The target is a MarR family transcriptional regulator from Desulfovibrio vulgaris.

Target sequence: MITDRLSQAIVALHERLLSWEHDVAREKGLTVPQTHTLGCLAMHGPLPMKQLASYMGTTTGTVTVLIDRLEAKGFVERHPNERDKRSTLVSLTALGQDLYEGHARRHREMTARLMAPLAPDQRAALLDYLETITRPV

Starting binder sequence: ETDAALRIVLRQLRRLEERAEEADDDDEIDIRYEMRGVLRLMSFVIRLYSAEGINSEAFKELKKAYKEAKKKYGF

Co-folded model of the target and the binder:
């Protein structure tokens, strides 16, 4: 009974978050996958293509196209990987970092509005529960 | 209602399929990335509802749509 209601709530939350992601990405002239790419690079710093694809849960071929488009816009750049000459590192440019920060600010605003009905201790508890259920095995 | 979540997920898939039919070459990579995400959500819901013993018409429709989309898009 409670599990069924939780499942419905999780799916409804996912749809709401996805709608917000599309809206925020469009405001910046980006697609959702492009904003996720910028986020991965902002969080983890320079990454090889294979590791970036792994974080994004997609293929290296898909990531390559996303990176080509972002590089053409000046948001990311490629450099040699000093630790593995067979691979290339991808990183944010200063312009890409600025764009991501604007996107991240919009996401924080939306998170704050979503959490507004919750008291501070309820928000802390929710964070703990979410971190617990999303932890890798 | 039990079927509400299933209808939401099916609607997400149908919207992406419509976009895929209208997509030019430049849009296909973005749509394919999003399709992978929707299929993962569908897989999660299918596993959860199967564990609960649910077998509604909406759930049968979701499972059929998942199998067809997974085959069509090669995931």
């Amino acid at each position: 009974m409670i599990t069924d209601r939780l499942s419905q709530a999780i799916v409804a939350l996912h749809e709401r978050l996805l709608s917000w992601e599309h809206d925020v990405a469009r405001e910046k002239g980006l697609t959702v996958p492009q904003t996720h790419t910028l986020g991965c690079l902002a969080m983890h710093g320079p990454l090889p293509m294979k590791q970036l694809a792994s974080y994004m849960g997609t293929t290296t071929g898909t990531v390559t196209v996303l990176i080509d488009r972002l590089e053409a816009k000046g948001f990311v750049e490629r450099h040699p990987n000093e630790r593995d000459k067979r691979s290339t590192l991808v990183s944010l440019t200063a312009l890409g970092q600025d764009l991501y920060e604007g996107h991240a600010r919009r996401h924080r605003e939306m998170t704050a509005r979503l959490m507004a009905p919750l008291a501070p201790d309820q928000r802390a508890a929710l964070l703990d529960y979410l971190e617990t259920i999303t932890r890798p095995v | 209602e039990t079927d509400a979540a299933l209808r939401i997920v099916l609607r997400q898939l149908r919207r992406l399929e419509e976009r895929a039919e209208e997509a030019d070459d430049d849009d296909e990579i973005d749509i394919r990335y999003e399709m992978r995400g929707v299929l993962r959500l569908m897989s999660f819901v299918i596993r959860l509802y199967s564990a609960e013993g649910i077998n509604s018409e909406a759930f049968k429709e979701l499972k059929k749509a998942y199998k067809e989309a997974k085959k069509k898009y090669g995931f």

None of these binders was made or assayed, so every structure and every effect on binding is a prediction.

The first trial introduced p.Tyr33Gln + p.Glu52His into the binder's second helix. The starting design had no reliable placement on the target, so neither original residue had known contacts. By the model, the variant was less likely to bind. It too lacked a dependable pose, leaving no contacts to explain the decline, and the mutations were dropped.

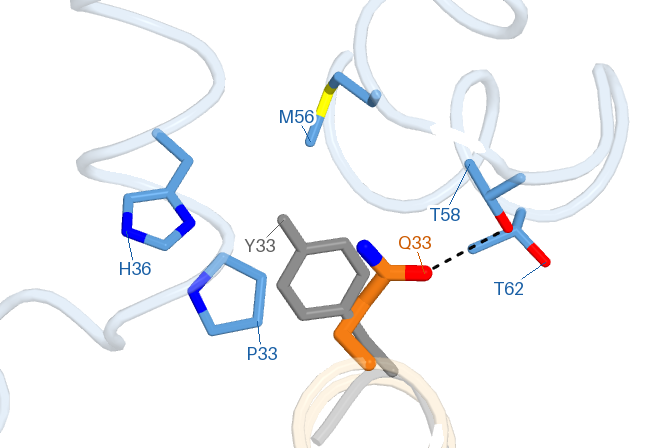
The p.Tyr33Gln site with target Pro33, His36, Met56, Thr58 and Thr62; close-ups show the old side chain in gray, the new one in orange and target residues in blue. In every panel, a dashed line is a polar contact in that particular model; the text counts only contacts that most of the models share.

Trial 2 applied p.Ala5Tyr + p.Arg19Tyr + p.Leu41Ser to the same unplaced design, changing two residues in the first helix and one in the second. Binding again became less likely in the model. No clear pose emerged to suggest why, and the starting sequence remained the best design so far.

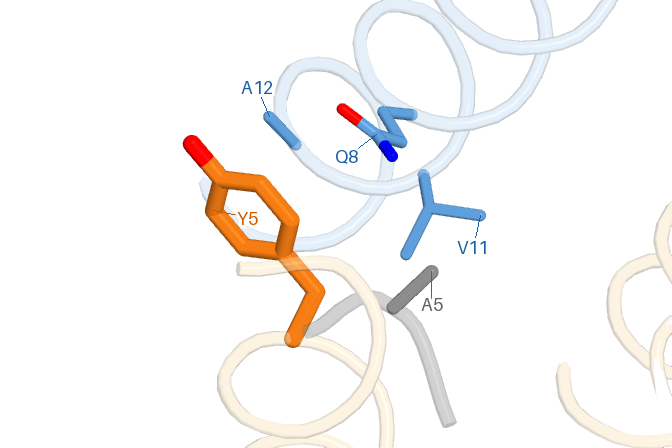
The p.Ala5Tyr site with target Gln8, Val11 and Ala12.

Trial 3 combined p.Asp3His in the first helix with p.Ile29Ala + p.Leu41Phe in the second, all at positions with no established contacts. The model judged this design more likely to bind, and it became the best design so far. The binder now had a defined pose, with Ala29 against target Val65 and Leu66 and Phe41 against target Val11 and His14, while His3 made no consistent contact. A small side chain may have let the helix approach one hydrophobic patch while an aromatic ring covered another, though neither change was tried alone.

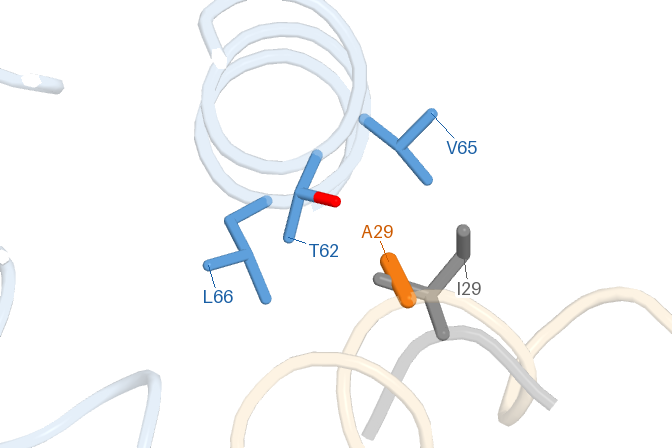
The p.Ile29Ala site with target Thr62, Val65 and Leu66.

In trial 4, p.Thr2Tyr + p.Glu34Met + p.Arg40Tyr replaced three hydrogen-bonding residues. Thr2 had bonded through its backbone to target Gln8, Glu34 to target His22 while resting on Pro33, and Arg40 to the backbone of target Gly57. The variant was far less likely to bind, by the model, and was discarded. Its pose became uncertain, perhaps because methionine and tyrosine could not reproduce the bonds of a carboxylate and a long guanidinium-tipped chain.

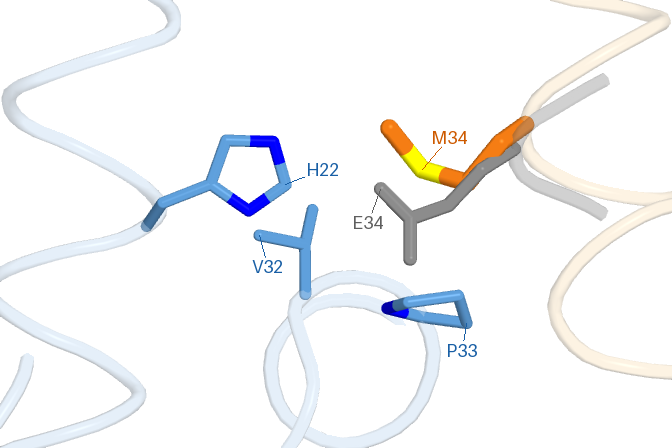
The p.Glu34Met site with target His22, Val32 and Pro33.

Trial 5 made p.Arg19Ser + p.Asp30Glu + p.Glu34Tyr. Arg19 had only grazed target His22, to which Glu34 was hydrogen-bonded. Asp30, in the second helix, had bonded to target Thr31 and lain against Thr31 and Pro33. Modelled binding became much less likely, with no trustworthy pose, and the set was dropped. Losing Glu34 was common to this trial and the previous one, which cast suspicion on that change without isolating it.

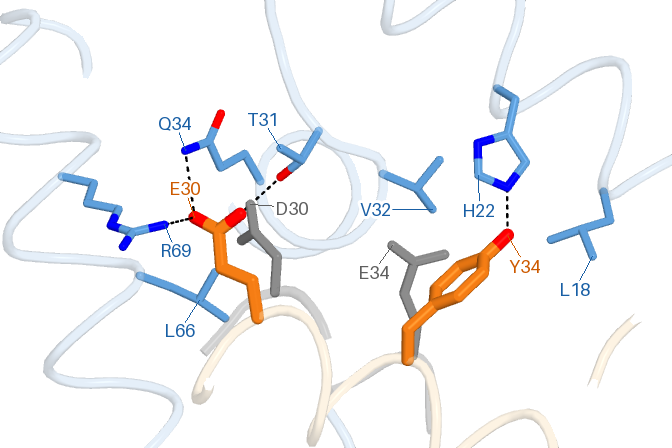
The p.Asp30Glu and p.Glu34Tyr sites with target Leu18, His22, Thr31, Val32, Gln34, Leu66 and Arg69.

Trial 6, p.Asp30Met + p.Phe41Ser, changed the binder's hydrogen-bond partner for target Thr31 and the ring that lay on target Val11 and His14. The model rated the result far less likely to bind and could no longer place it. Methionine is a poor hydrogen-bond acceptor and serine offers little hydrophobic surface, so either could have contributed. Neither was kept.

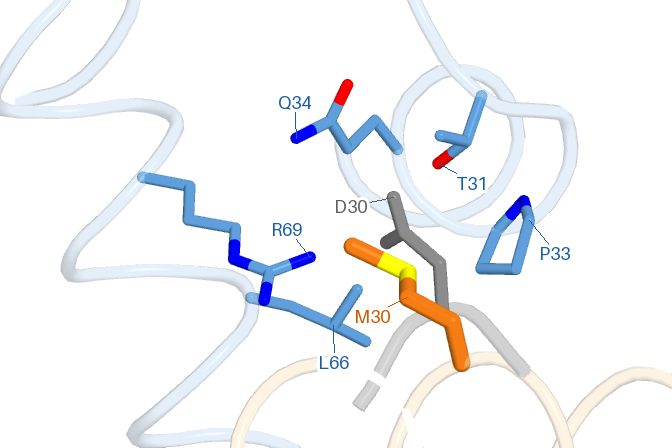
The p.Asp30Met site with target Thr31, Pro33, Gln34, Leu66 and Arg69.

Trial 7 paired p.Glu1Ser with p.Asp30Glu. Glu1, at the binder's N-terminus, had no lasting contact, while Asp30 sat at target Thr31 and Pro33. This pair was more likely to bind, by the model, and was carried forward. Glu30 kept the bond to target Thr31 and added a hydrogen bond to Gln34, packing against Leu66 and a salt bridge with Arg69. Its extra methylene plausibly brought the charge within reach of these partners. Ser1 also gained a backbone bond to target Gln8, so the credit could not be divided. In hindsight, Glu30 was unlikely to have been the sole problem in trial 5.

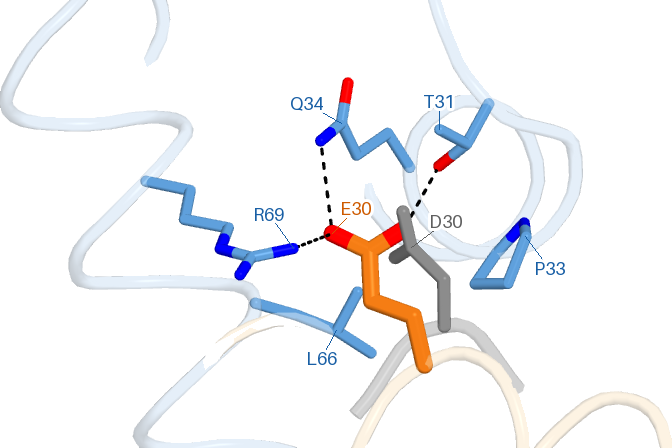
The p.Asp30Glu site with target Thr31, Pro33, Gln34, Leu66 and Arg69.

Trial 8 introduced p.Asp26Glu + p.Glu30Arg at two binder residues that engaged target Arg69, Asp26 through a backbone hydrogen bond and Glu30 through its salt bridge. The predicted likelihood of binding fell sharply, and the pair was rejected. No firm pose remained. Placing a positive charge beside the target's arginine seemed a likelier cause than lengthening the acid at position 26.

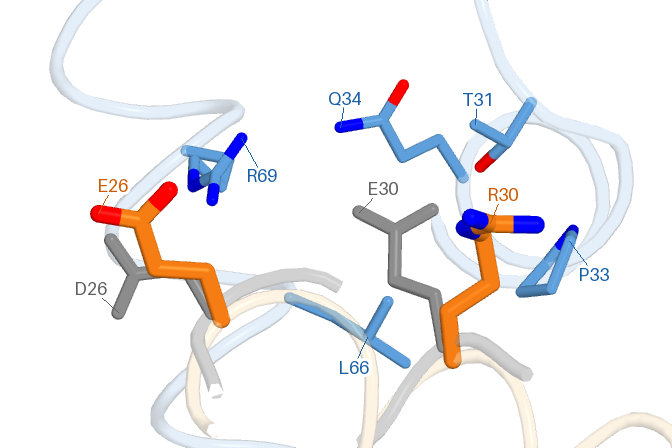
The p.Glu30Arg and p.Asp26Glu sites with target Thr31, Pro33, Gln34, Leu66 and Arg69.

Trial 9 made p.Thr2Gln + p.Tyr33Gly. Thr2 had hydrogen-bonded to target Gln8. The binder's Tyr33 had nestled among target Pro33, His36, Met56, Thr58 and Thr62, with a hydrogen bond to His36. By the model, this variant was much less likely to bind, and it was set aside with its placement unresolved. Glycine would leave that pocket empty and could also loosen the binder's helix.

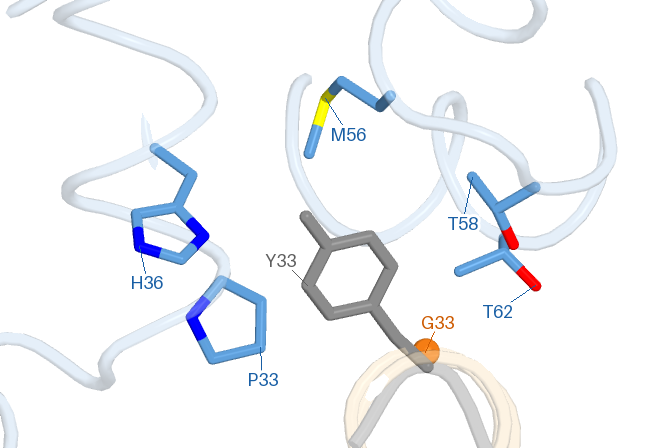
The p.Tyr33Gly site with target Pro33, His36, Met56, Thr58 and Thr62.

In trial 10, p.Ala5Leu + p.Glu30Leu altered an alanine lying on target Gln8 and Val11 and the glutamate bonded to target Thr31, Gln34 and Arg69. The design was far less likely to bind in the model and was not kept. It did retain a pose: Leu5 additionally reached target Ala12, and Leu30 lay against target Val65, Leu66 and Arg69. However, position 30 lost its hydrogen bonds and salt bridge, and the backbone bonds of Thr2 and Asp26 disappeared. Hydrophobic contact apparently did not compensate for those polar interactions.

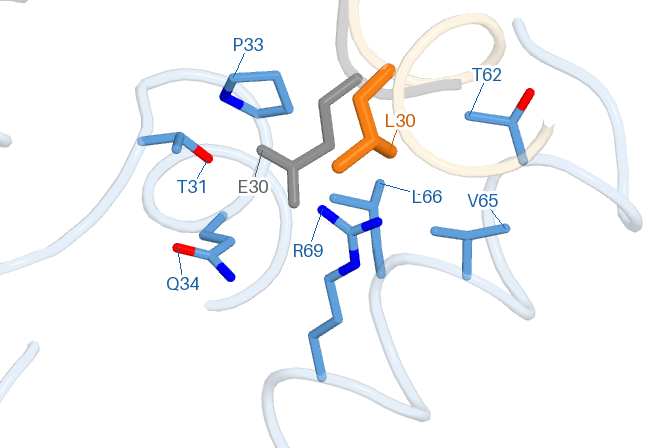
The p.Glu30Leu site with target Thr31, Pro33, Gln34, Thr62, Val65, Leu66 and Arg69.

Trial 11 combined p.Asp26Trp + p.Tyr33Leu + p.Phe41Asn. The original residues had engaged target Arg69, the pocket around target His36, and target Val11 and His14, respectively. The model found binding far less likely and gave no reliable pose, so all three were abandoned. Leucine lacks tyrosine's hydroxyl, asparagine is a poor match for a hydrophobic patch, and tryptophan adds considerable bulk; any of these could have mattered.

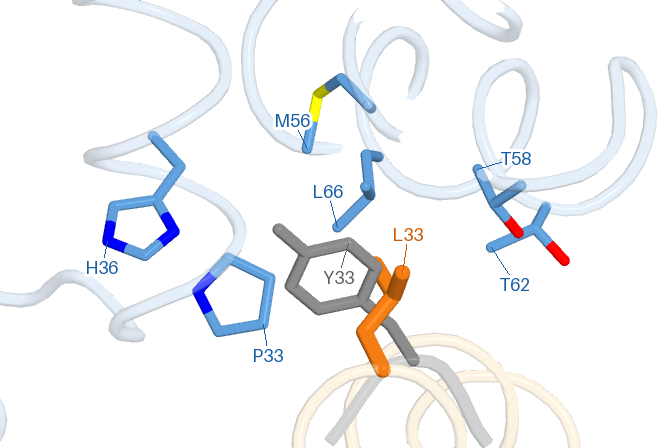
The p.Tyr33Leu site with target Pro33, His36, Met56, Thr58, Thr62 and Leu66.

Trial 12, p.Glu34Tyr + p.Phe41Gln, replaced the acid bonded to target His22 and the ring covering target Val11 and His14. This design was also much less likely to bind, by the model, and was dropped without a settled pose. Every replacement of Glu34 or Phe41 had now accompanied a large decline, suggesting that both mattered, although each had come with other changes.

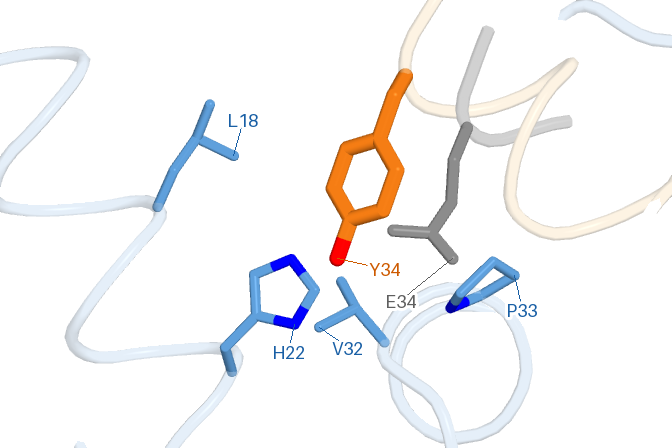
The p.Glu34Tyr site with target Leu18, His22, Val32 and Pro33.

Trial 13 placed p.Ile8Lys + p.Leu16Tyr in the first helix. Ile8 had rested on target Glu15, and Leu16 had no regular partner. The model rated the variant more likely to bind, making it the best design so far. Lys8 only brushed target Glu15, and Tyr16 only brushed target His22. Elsewhere, binder Phe44 gained contact with target Ile10, and Asp26 exchanged its bond to target Arg69 for packing on Val65. Lysine may suit a neighboring acid better than isoleucine does, but no salt bridge appeared, and the contacts did not clearly explain the gain.

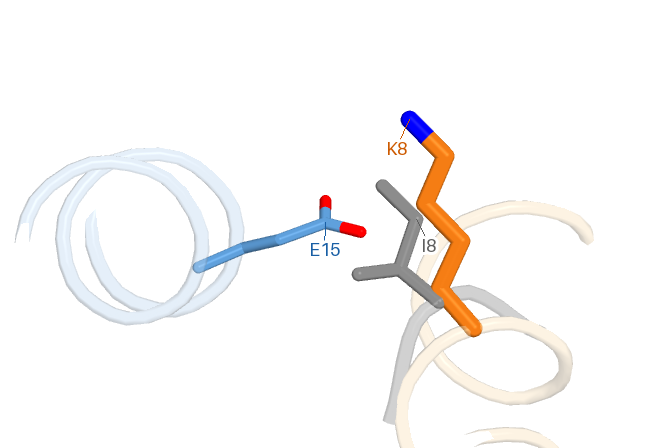
The p.Ile8Lys site with target Glu15.

Trial 14 made p.Glu30Pro + p.Arg36Leu + p.Phe44Pro along the second helix. Glu30 had held its polar network, Arg36 had bonded to the backbone of target Gly57, and Phe44 had touched target Ile10. Binding was far less likely according to the model, and the mutations were discarded. Pro30 lay on target Val65 and Leu66 without polar bonds, Leu36 scarcely reached Gly57, and Pro44 had no persistent contact. Besides removing interactions, the two prolines may have strained the helix.

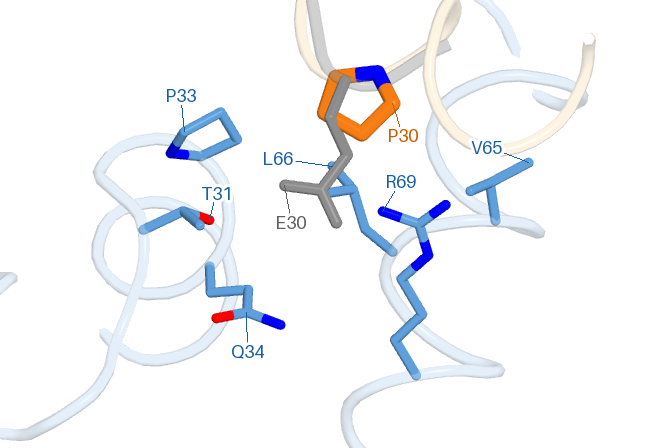
The p.Glu30Pro site with target Thr31, Pro33, Gln34, Val65, Leu66 and Arg69.

Trial 15 introduced p.Lys8Asn + p.Glu30Met + p.Leu48Ser. Lys8 had lightly touched target Glu15, Glu30 had bonded to target Thr31, Gln34 and Arg69, and Leu48 had packed against target Ser7. The variant proved much less likely to bind in the model, lost its defined pose and was rejected. This fitted the other non-acidic replacements at position 30, though the shorter side chains at 8 and 48 may have added to the loss.

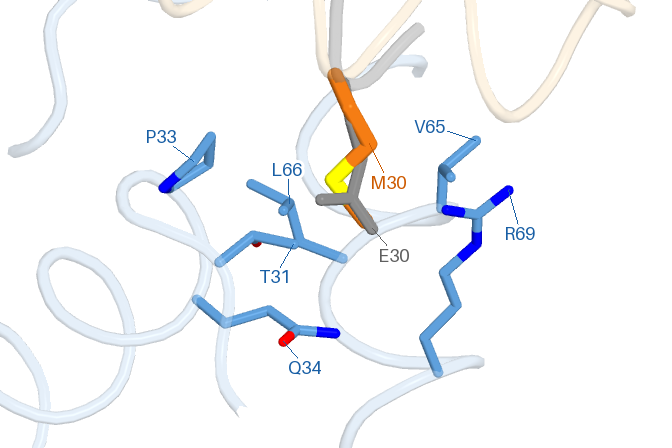
The p.Glu30Met site with target Thr31, Pro33, Gln34, Val65, Leu66 and Arg69.

Trial 16 combined p.Val9Leu + p.Val38His + p.Leu48Met. Val9, in the first helix, had touched target Val11. In the second, Val38 had no stable contact and Leu48 lay on target Ser7. By the model, the result was more likely to bind, and it was kept. Leu9 and Met48 retained the same partners, while His38 just reached target His14. The longer side chains may have fitted more snugly, but the nearly unchanged contacts offered little explanation.

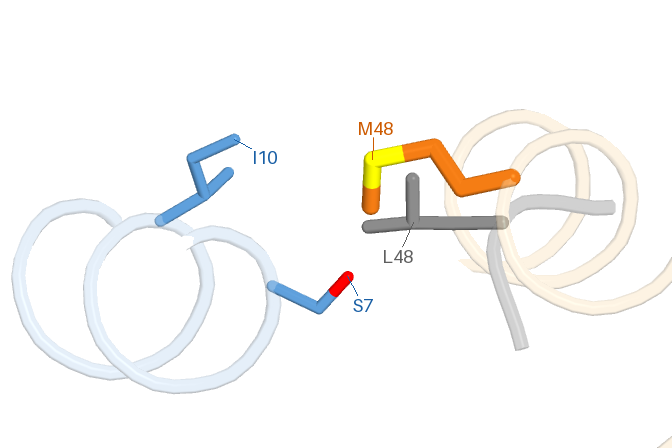
The p.Leu48Met site with target Ser7 and Ile10.

That design was the best overall, with a confidently modelled interface, and was predicted to be far more likely to bind than the start. It carried p.Glu1Ser + p.Asp3His + p.Ile8Lys + p.Val9Leu + p.Leu16Tyr + p.Ile29Ala + p.Asp30Glu + p.Val38His + p.Leu41Phe + p.Leu48Met.

Final binder sequence: STHAALRKLLRQLRRYEERAEEADDDDEAEIRYEMRGHLRFMSFVIRMYSAEGINSEAFKELKKAYKEAKKKYGF

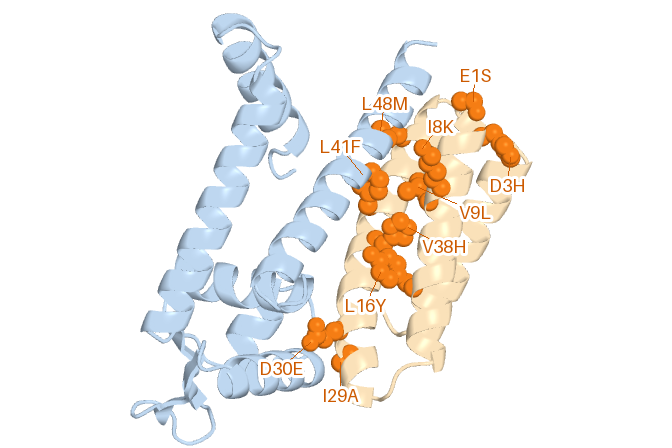
The final complex, with the target in pale blue, the binder in pale orange and side chains that differ from the start as orange spheres.

Against this target, the predictions favored an interface carried mainly by the binder's second helix. At one end, they favored a small Ala29 against target Thr62 and Val65, and a glutamate at 30 to bond with target Thr31, Gln34 and Arg69, with binder Asp27 forming another salt bridge to that arginine. In the middle, binder Tyr33 filled the pocket at target His36, Glu34 bonded to target His22, and Arg36 and Arg40 held the backbone of target Gly57. Farther along, the target's Ser7, Ile10, Val11 and His14 suited hydrophobic and aromatic side chains: binder Phe41, Phe44, Val45, Met48 and Tyr49, joined by Ala5 and Leu9 from the first helix.

The predictions disfavored designs with a nonpolar or positive residue at 30, without the tyrosine at 33 or the acid at 34, with a polar residue at 41, or with prolines in the second helix. Because mutations always came in groups, these preferences were inferences, best supported at binder positions 30, 33, 34 and 41, where several substitutions pointed the same way.